Engineer: The target is a Roadblock/LC7 family protein from Desulfurobacteriaceae.

Target sequence: MLKIFKKKDKEKIKNLREYLEKKCTEIEASGWIATAIFSSDGLKIFSKHKNKNYNVDKIYPYAIKLFQTASKFHQKAEPGLKIGGFEPPRALVCQLDTKEIILIMKGYSRKLDFFLIYIADPGLSVFFSIDKSIKKLKQWLFDVSQTIDDLITIRERK

Starting minibinder: MKLIDSAETIADLDISLDELQRVMRSLMSQIAKRNGYIKVDIVSLKLTPQPGGKIKVKVSVFEEN

In silico complex, binder last:
Amino acid sequence: MLKIFKKKDKEKIKNLREYLEKKCTEIEASGWIATAIFSSDGLKIFSKHKNKNYNVDKIYPYAIKLFQTASKFHQKAEPGLKIGGFEPPRALVCQLDTKEIILIMKGYSRKLDFFLIYIADPGLSVFFSIDKSIKKLKQWLFDVSQTIDDLITIRERK
Amino acid sequence: MKLIDSAETIADLDISLDELQRVMRSLMSQIAKRNGYIKVDIVSLKLTPQPGGKIKVKVSVFEEN
């Protein structure tokens, strides 16, 4: 079966974005504001906002730098000190005052280094559970990561 | 998730990103010195405005269990 290379690439990108548009509804709980996926080199793969005035592009460089700080702080602190081994934490949680929470989590793709940025306003729900949200997002990220890997693996089989 | 420890300090409200990273690293180092070897799952960074053009920077560290 002969595949049109340029047409197939455009369909894959469209299919990934359509998949993510549907997949993101699973994590749009009460208080949800925005979801974004960025590669570690700054490429915006996907973003979805409840409010069109919100701009995740201005947040992502800060979020990634802070996550890296959280991930590597024990490596250089003092000789012989070990904290959490060498694995990065599952999540960084940032909050300014009592306003929105920014969750930053690293994806599980073997083919693409990417980050999830998930923004929610816990002020609308005093019962918001950060731990429950992170557990749900971990599974969501695992599913998304496998989909990304499948797309990249198909290209490599050529 | 289970809280292991937290540390906080006061900084200027107009703190730069580089200064925030340095403060965060310092607070995490304080937690490490108090607890020795720990396995970190979640890191929380909370910024709370304070009087006098200041901001409270709090880092909390959690393990999974």
């Amino acid at each position: 079966m002969l595949k049109i290379f340029k047409k197939k690439d455009k369909e894959k990108i469209k299919n990934l974005r359509e998949y993510l548009e549907k997949k993101c509804t699973e994590i749009e709980a009460s208080g949800w504001i925005a979801t974004a996926i960025f590669s570690s080199d700054g490429l915006k793969i996907f973003s979805k906002h409840k409010n069109k005035n919100y701009n995740v592009d201005k947040i992502y460089p800060y979020a990634i730098k802070l996550f890296q700080t959280a991930s590597k702080f024990h490596q250089k602190a003092e000789p012989g000190l070990k904290i959490g081994g060498f694995e990065p934490p599952r999540a960084l949680v940032c909050q300014l005052d009592t306003k929105e929470i920014i969750l930053i989590m690293k994806g599980y793709s073997r083919k693409l280094d990417f980050f999830l940025i998930y923004i929610a306003d816990p002020g609308l729900s005093v019962f918001f559970s950060i731990d429950k949200s992170i557990k749900k997002l971990k599974q969501w990220l695992f599913d998304v990561s496998q989909t990304i890997d499948d797309l990249i693996t198909i290209r490599e089989r050529k | 998730m289970k809280l292991i420890d937290s540390a906080e300090t006061i900084a200027d409200l107009d703190i730069s990103l580089d200064e925030l990273q340095r403060v965060m690293r310092s607070l995490m180092s304080q937690i490490a010195k108090r607890n020795g070897y720990i396995k970190v799952d979640i890191v929380s960074l909370k910024l709370t405005p304070q009087p006098g053009g200041k901001i409270k920077v709090k880092v909390s560290v959690f393990e999974e269990n």

Analyst: Every structure and binding outcome here is a computed prediction, not a measurement.

Engineer: After Met28→Gln and Pro49→Lys, how well does the binder bind?

Analyst: Better than before, by prediction, so this mutant becomes the current lead. On the binder's helix, Met28 lies against the target's Ala70 and Phe73; glutamine keeps Phe73 and hydrogen-bonds to the target's Thr69 backbone. On the binder's edge strand, Lys49 makes a backbone hydrogen bond to the target's Asp97, which proline only touches, plausibly because proline lacks a backbone NH. Either mutation could explain the gain.

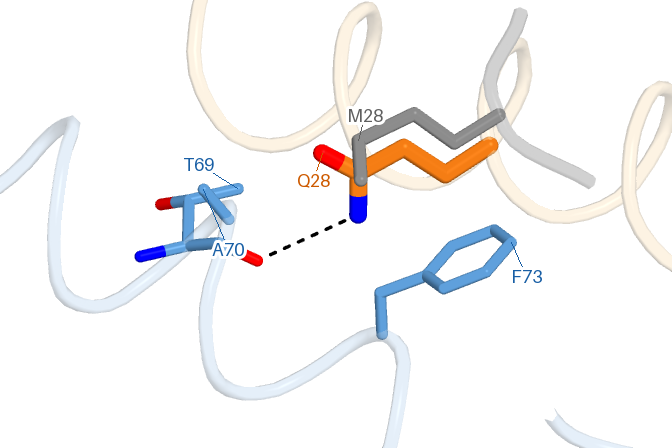
Met28→Gln near the target's Thr69, Ala70 and Phe73, with the old side chain gray, the new one orange and target residues blue. Only one of the repeated predictions is pictured each time, with dashes for its possible hydrogen bonds; the discussion ignores those that don't recur across predictions.

Engineer: Do Ile38→Val and Leu45→Phe reduce affinity?

Analyst: Yes, predicted affinity drops, and the current lead stays. The shorter valine in the binder's loop loses the target's Phe73 and only grazes its His74. Phe45, on the strand, keeps leucine's contacts with the target's Leu66 and Cys94, though the binder's Met1 and Leu17 lose some packing. The cost can't be assigned to one mutation.

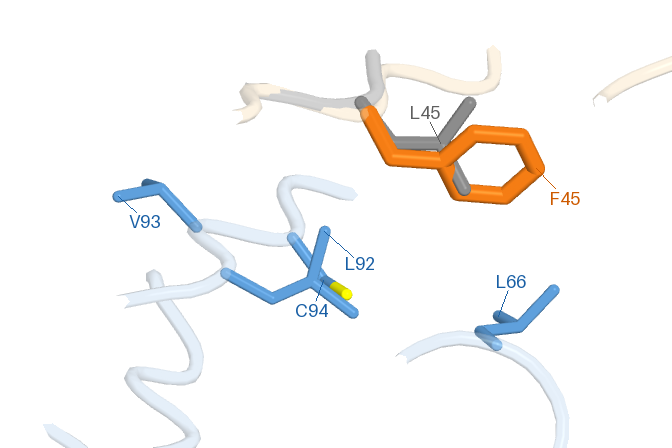
Leu45→Phe beside the target's Leu66, Leu92, Val93 and Cys94.

Engineer: What do Gln28→Ile, Val40→Phe and Leu45→Asn do to the interaction?

Analyst: They loosen it greatly in the model. Asn45 keeps its backbone hydrogen bonds but leaves the target's Leu66 and Cys94, a greasy patch that probably suits an amide poorly. Ile28 trades the bond to the target's Thr69 for nonpolar contacts, and Phe40, in the loop, moves from the target's Phe73 and His74 to Phe86.

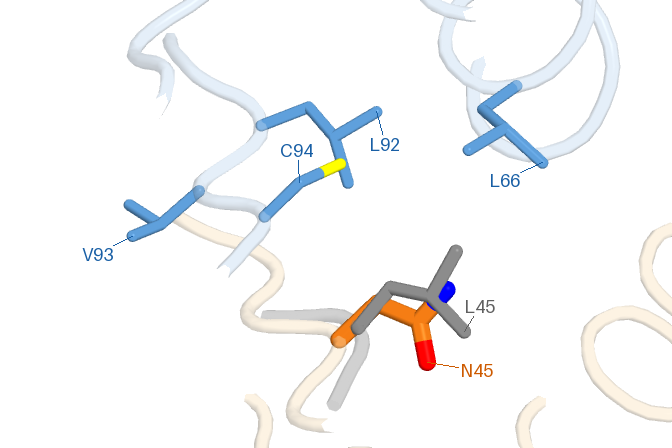
Leu45→Asn beside the target's Leu66, Leu92, Val93 and Cys94.

Engineer: Does binding rise after Met24→Gly and Asp41→Asn?

Analyst: No, predicted binding falls steeply, and the mutant can't be placed reliably. In the current lead, Met24 covers the target's Leu66, Thr69 and Ala70, while Asp41, on the strand, forms a salt bridge with its Arg90. Glycine removes a side chain and tends to destabilize helices; asparagine removes the charge. Both could matter.

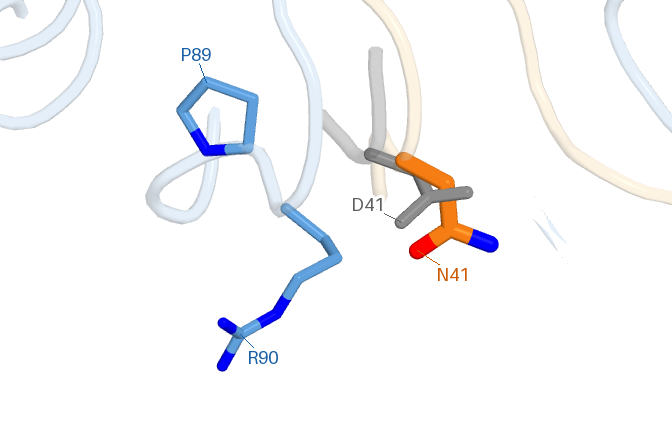
Asp41→Asn near the target's Pro89 and Arg90.

Engineer: How would Leu17→Phe, Leu45→Val and Lys46→Pro change engagement with the target?

Analyst: They are predicted to weaken it severely, leaving the binding position uncertain. The binder's Leu17 normally nestles against the target's Tyr62, Lys65 and Leu66, where a ring might crowd. Valine shortens the reach of position 45. Lys46 has little contact to lose, but proline could distort the strand that pairs with the target.

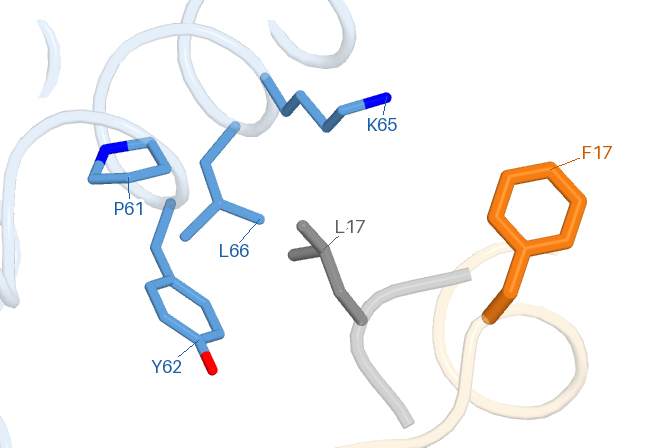
Leu17→Phe, laid onto the earlier design's pose, near the target's Pro61, Tyr62, Lys65 and Leu66.

Engineer: Any binding penalty from Met24→His and Lys33→Phe?

Analyst: Yes, a heavy predicted penalty, with no trustworthy arrangement of the complex. The binder's Lys33 has no lasting target contact, so I suspect position 24, where a rigid, polar ring replaces the flexible methionine over the target's helix. The pair doesn't isolate that.

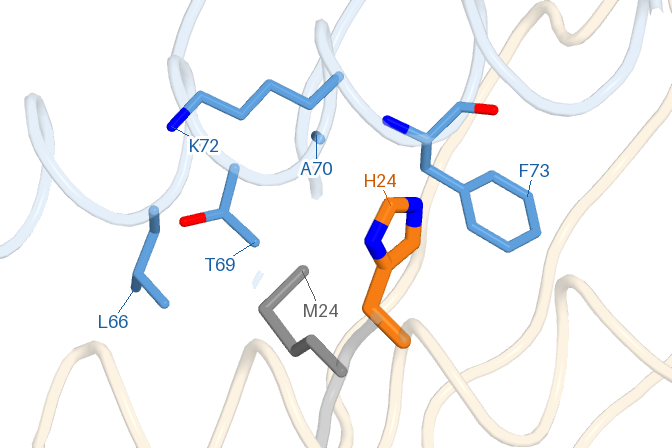
Met24→His near the target's Leu66, Thr69, Ala70, Lys72 and Phe73.

Engineer: After Val43→Leu and Leu45→Ala, how well does it bind?

Analyst: Probably far less well. Leu43 retains valine's contacts with the target's Ala70, Pro89 and Leu92, but Ala45 can't reach its Leu66 or Cys94. The binder's Ile38 and Val40 also leave the target's Phe73. Both mutated residues keep their backbone hydrogen bonds, which suggests strand pairing alone isn't enough.

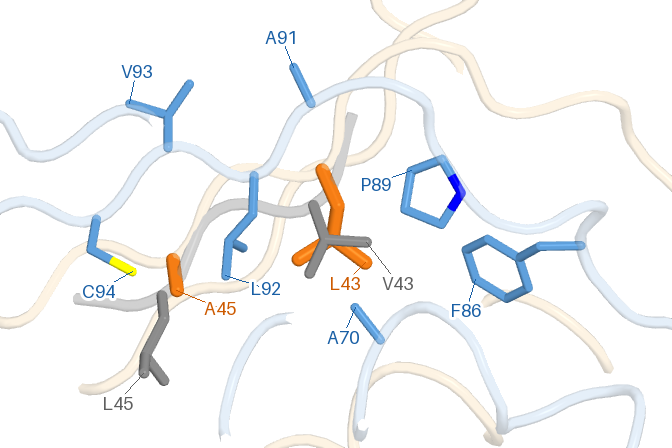
Val43→Leu and Leu45→Ala near the target's Ala70, Phe86, Pro89 and Ala91 through Cys94.

Engineer: Do Met24→Leu and Gln28→Trp reduce affinity?

Analyst: Yes, sharply, according to the model. Leu24 merely brushes the target's Leu66, losing methionine's broad contact. Trp28 reaches the target's Phe73 and His74 but forfeits the bond to Thr69, and the binder's Gln21 loses its bond to the target's Lys65 backbone. The new shapes may unseat the binder's helix.

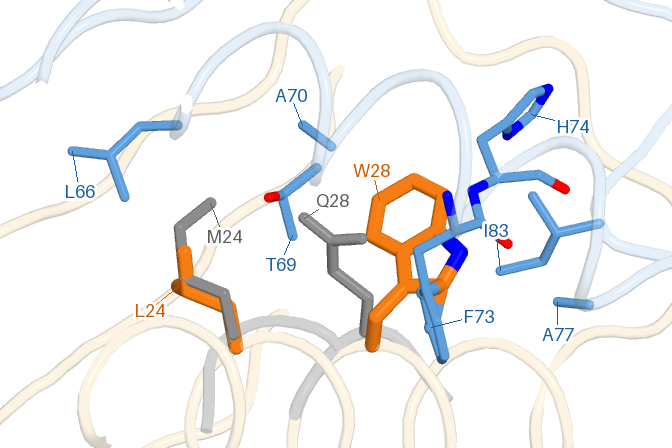
Gln28→Trp and Met24→Leu near the target's Leu66, Thr69, Ala70, Phe73, His74, Ala77 and Ile83.

Engineer: What do Gln28→Thr and Ser44→Glu do to the interaction?

Analyst: They are expected to loosen it. Thr28 still meets the target's Phe73 but seems too short to bond with its Thr69 backbone. Glu44, on the strand, gains contact with the target's Val93, though it puts a charge beside that nonpolar side chain.

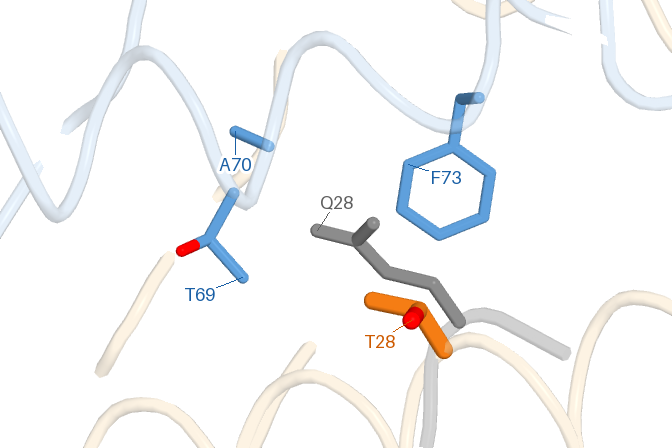
Gln28→Thr near the target's Thr69, Ala70 and Phe73.

Engineer: Does binding rise after Gln21→His and Leu45→Asn?

Analyst: No, predicted binding plunges, and the model can't settle on a placement. In the current lead, Gln21 hydrogen-bonds to the target's Thr69 and Lys65 backbone, a geometry histidine may not reproduce. Asparagine again takes the hydrophobic side chain from position 45.

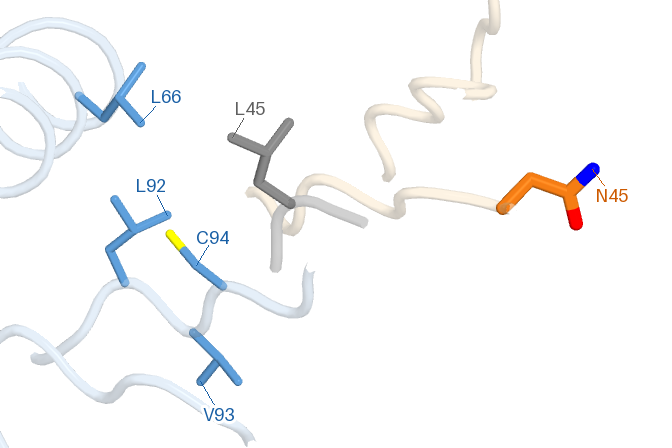
Leu45→Asn, laid onto the earlier design's pose, beside the target's Leu66, Leu92, Val93 and Cys94.

Engineer: How would Asp18→Glu and Ser44→Leu change engagement?

Analyst: They strengthen predicted engagement, and this mutant becomes the current lead. Leu44 rests against the target's Val93, which serine scarcely reaches. Glutamate reaches it too, so nonpolar character may be what helps. Position 18 has no stable target contact either way, although glutamate could steady the binder's helix.

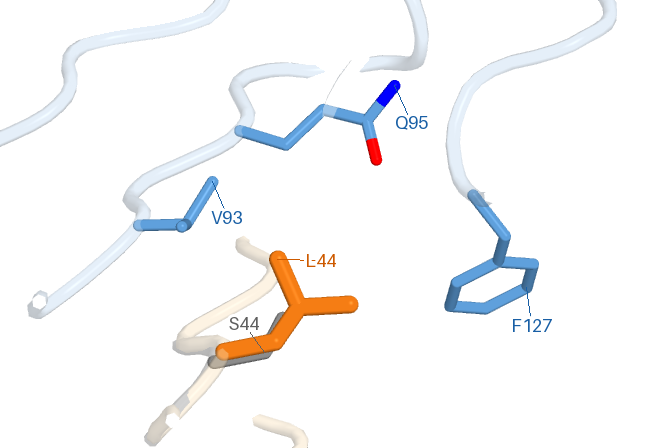
Ser44→Leu near the target's Val93, Gln95 and Phe127.

Engineer: Any penalty from Leu20→Ile, Gln21→Asn and Val43→Ala?

Analyst: Yes, a large one is predicted. On the helix, Ile20 loses the target's Leu66, and Asn21 keeps the hydrogen bond to its Thr69 but not to Lys65. Ala43 preserves strand pairing while withdrawing from the target's Ala70, Pro89 and Leu92, probably leaving a hollow.

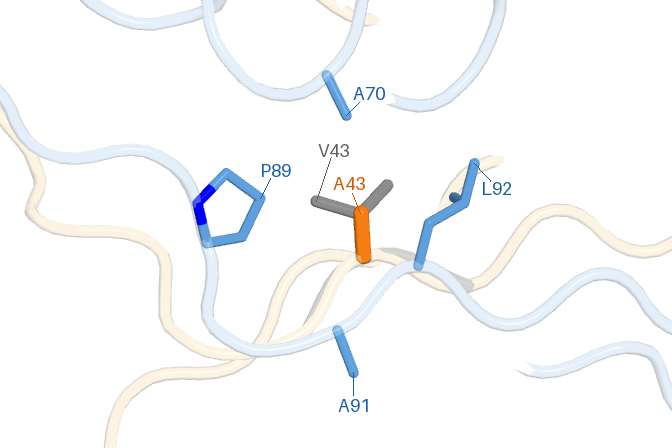
Val43→Ala near the target's Ala70, Pro89, Ala91 and Leu92.

Engineer: After Ser29→Ala and Val43→Met, how well does it bind?

Analyst: Probably about as well as before, so the current lead stands. Met43 keeps the target's Ala70 and Leu92 and exchanges Pro89 for Phe86. Ala29, on the helix, picks up the target's Phe73 as the binder's Ile31, Ile38 and Val40 let go of it. Gains and losses may cancel.

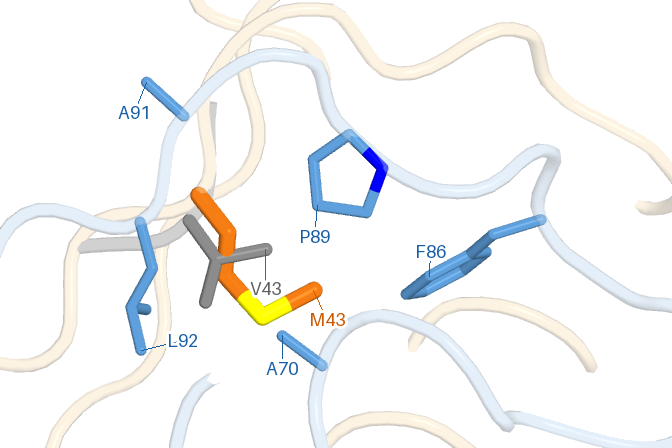
Val43→Met near the target's Ala70, Phe86, Pro89, Ala91 and Leu92.

Engineer: Do Ile42→Val, Val43→Met and Ile55→Leu reduce affinity?

Analyst: No, they raise predicted affinity, making this the current lead. Met43 again reaches the target's Phe86, now joined by the binder's Gln28 and Ile38, and Ile38 forms a backbone hydrogen bond with the target's Gly85. Val42 keeps the target's Ile134, while Leu55, on the next strand, just skims its Leu96. Met43 brings no gain alongside Ala29, so the combination may matter.

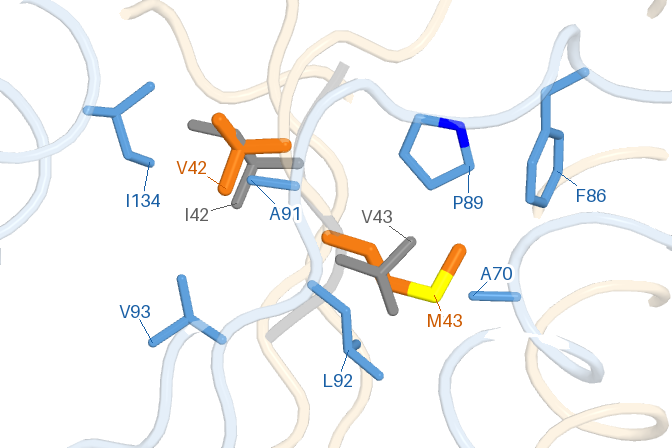
Val43→Met and Ile42→Val near the target's Ala70, Phe86, Pro89, Ala91, Leu92, Val93 and Ile134.

Engineer: What do Ala32→Leu, Ile38→Leu and Leu44→Ala do to the interaction?

Analyst: Nothing notable; the modelled interaction holds, and the current lead is unchanged. Leu32 touches the target's Phe73, as alanine does. Leu38 swaps the target's Gly85 and Phe86 for Phe73, and Ala44 nearly loses its Val93. The contacts don't explain why this costs so little, but leucine at 44 appears dispensable here.

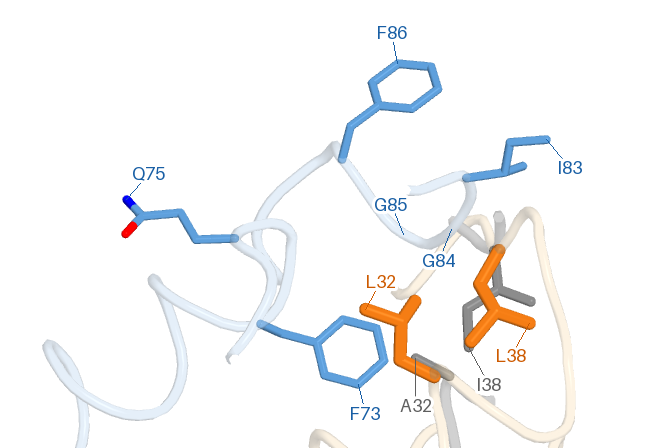
Ala32→Leu and Ile38→Leu near the target's Phe73, Gln75 and Ile83 through Phe86.

Engineer: Does binding rise after Glu18→Phe and Val40→Pro?

Analyst: No, predicted binding stays flat, and neither mutation is kept. Phe18 makes no consistent target contact. Pro40 shifts from the target's Phe86 to Pro89, apparently an even trade in a loop that can accommodate proline.

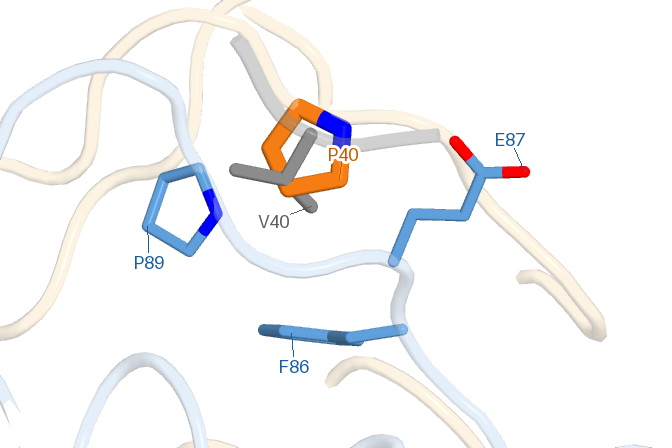
Val40→Pro near the target's Phe86, Glu87 and Pro89.

Engineer: How would Leu45→Phe, Thr48→Asp and Lys49→Arg change engagement?

Analyst: Predicted engagement is essentially unchanged, so the current lead remains. Phe45 retains the target's Leu66 and Cys94, suggesting a large hydrophobe is tolerable and shifting suspicion for the earlier drop toward Ile38→Val. Arg49 gains a salt bridge with the target's Asp97, but Asp48 puts a like charge near that same residue, perhaps offsetting it.

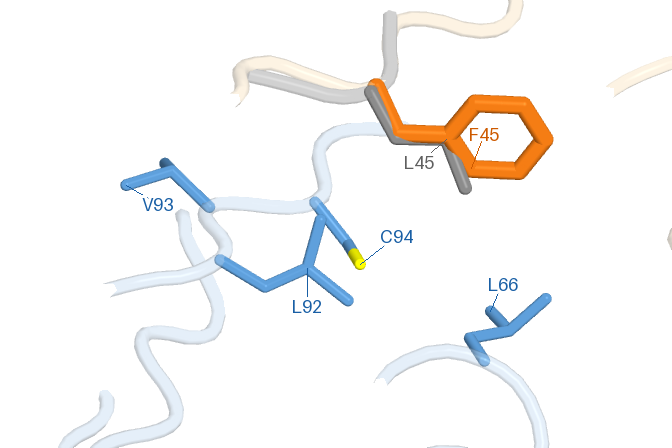
Leu45→Phe beside the target's Leu66, Leu92, Val93 and Cys94.

Engineer: Any penalty from Glu18→Tyr and Leu47→Gln?

Analyst: None is predicted, and no bonus either, so these aren't kept. Tyr18 stays clear of the target. Gln47 preserves leucine's contact with the target's Leu96 and its backbone bonds to Gln95 and Asp97, so this strand position seems to accept a polar side chain.

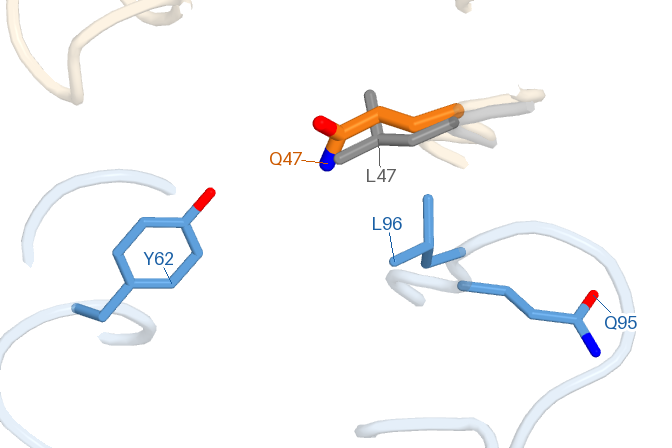
Leu47→Gln near the target's Tyr62, Gln95 and Leu96.

Engineer: Which design is best overall?

Analyst: The one carrying Asp18→Glu, Met28→Gln, Ile42→Val, Val43→Met, Ser44→Leu, Pro49→Lys and Ile55→Leu. It is predicted to bind far better than the starting design, with a confidently modelled interface.

Final sequence: MKLIDSAETIADLDISLEELQRVMRSLQSQIAKRNGYIKVDVMLLKLTKQPGGKLKVKVSVFEEN

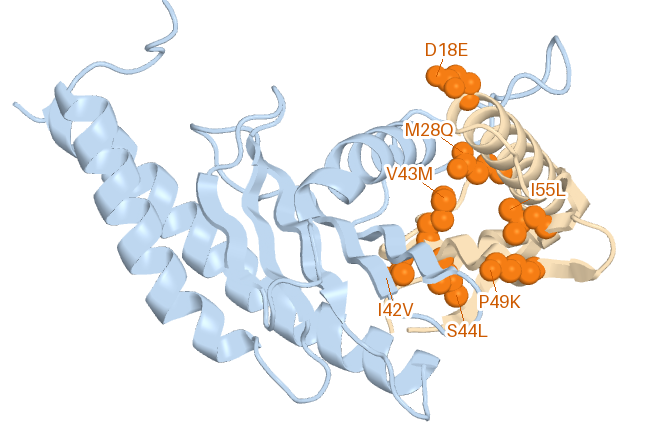
The whole final complex, with the target pale blue, the binder pale orange and side chains that differ from the start as orange spheres.

Engineer: What does this target want from a binder?

Analyst: The predictions favor a strand and a helix working together, though mutations come in groups, so individual roles are inferred. Binder residues 41 to 49 pair backbones with the target from Arg90 to Asp97. That strand does best with valine or methionine at 43 and a large hydrophobe, preferably leucine, at 45, facing the target's Leu66 and Cys94. The best design also keeps Asp41, now near the target's Lys138, and has Lys49 bonding through its backbone.

On the binder's helix, the predictions favor Leu17, Leu20 and Met24 around the target's Leu66, Gln21 bonding to its Lys65 and Thr69, and Gln28 beside its Phe73. Binder positions 18, 32, 40, 44 and 47 show some latitude. Avoid small or polar residues at 45, alanine at 43, proline within the pairing strand, and replacing Gln21, Met24 or Gln28.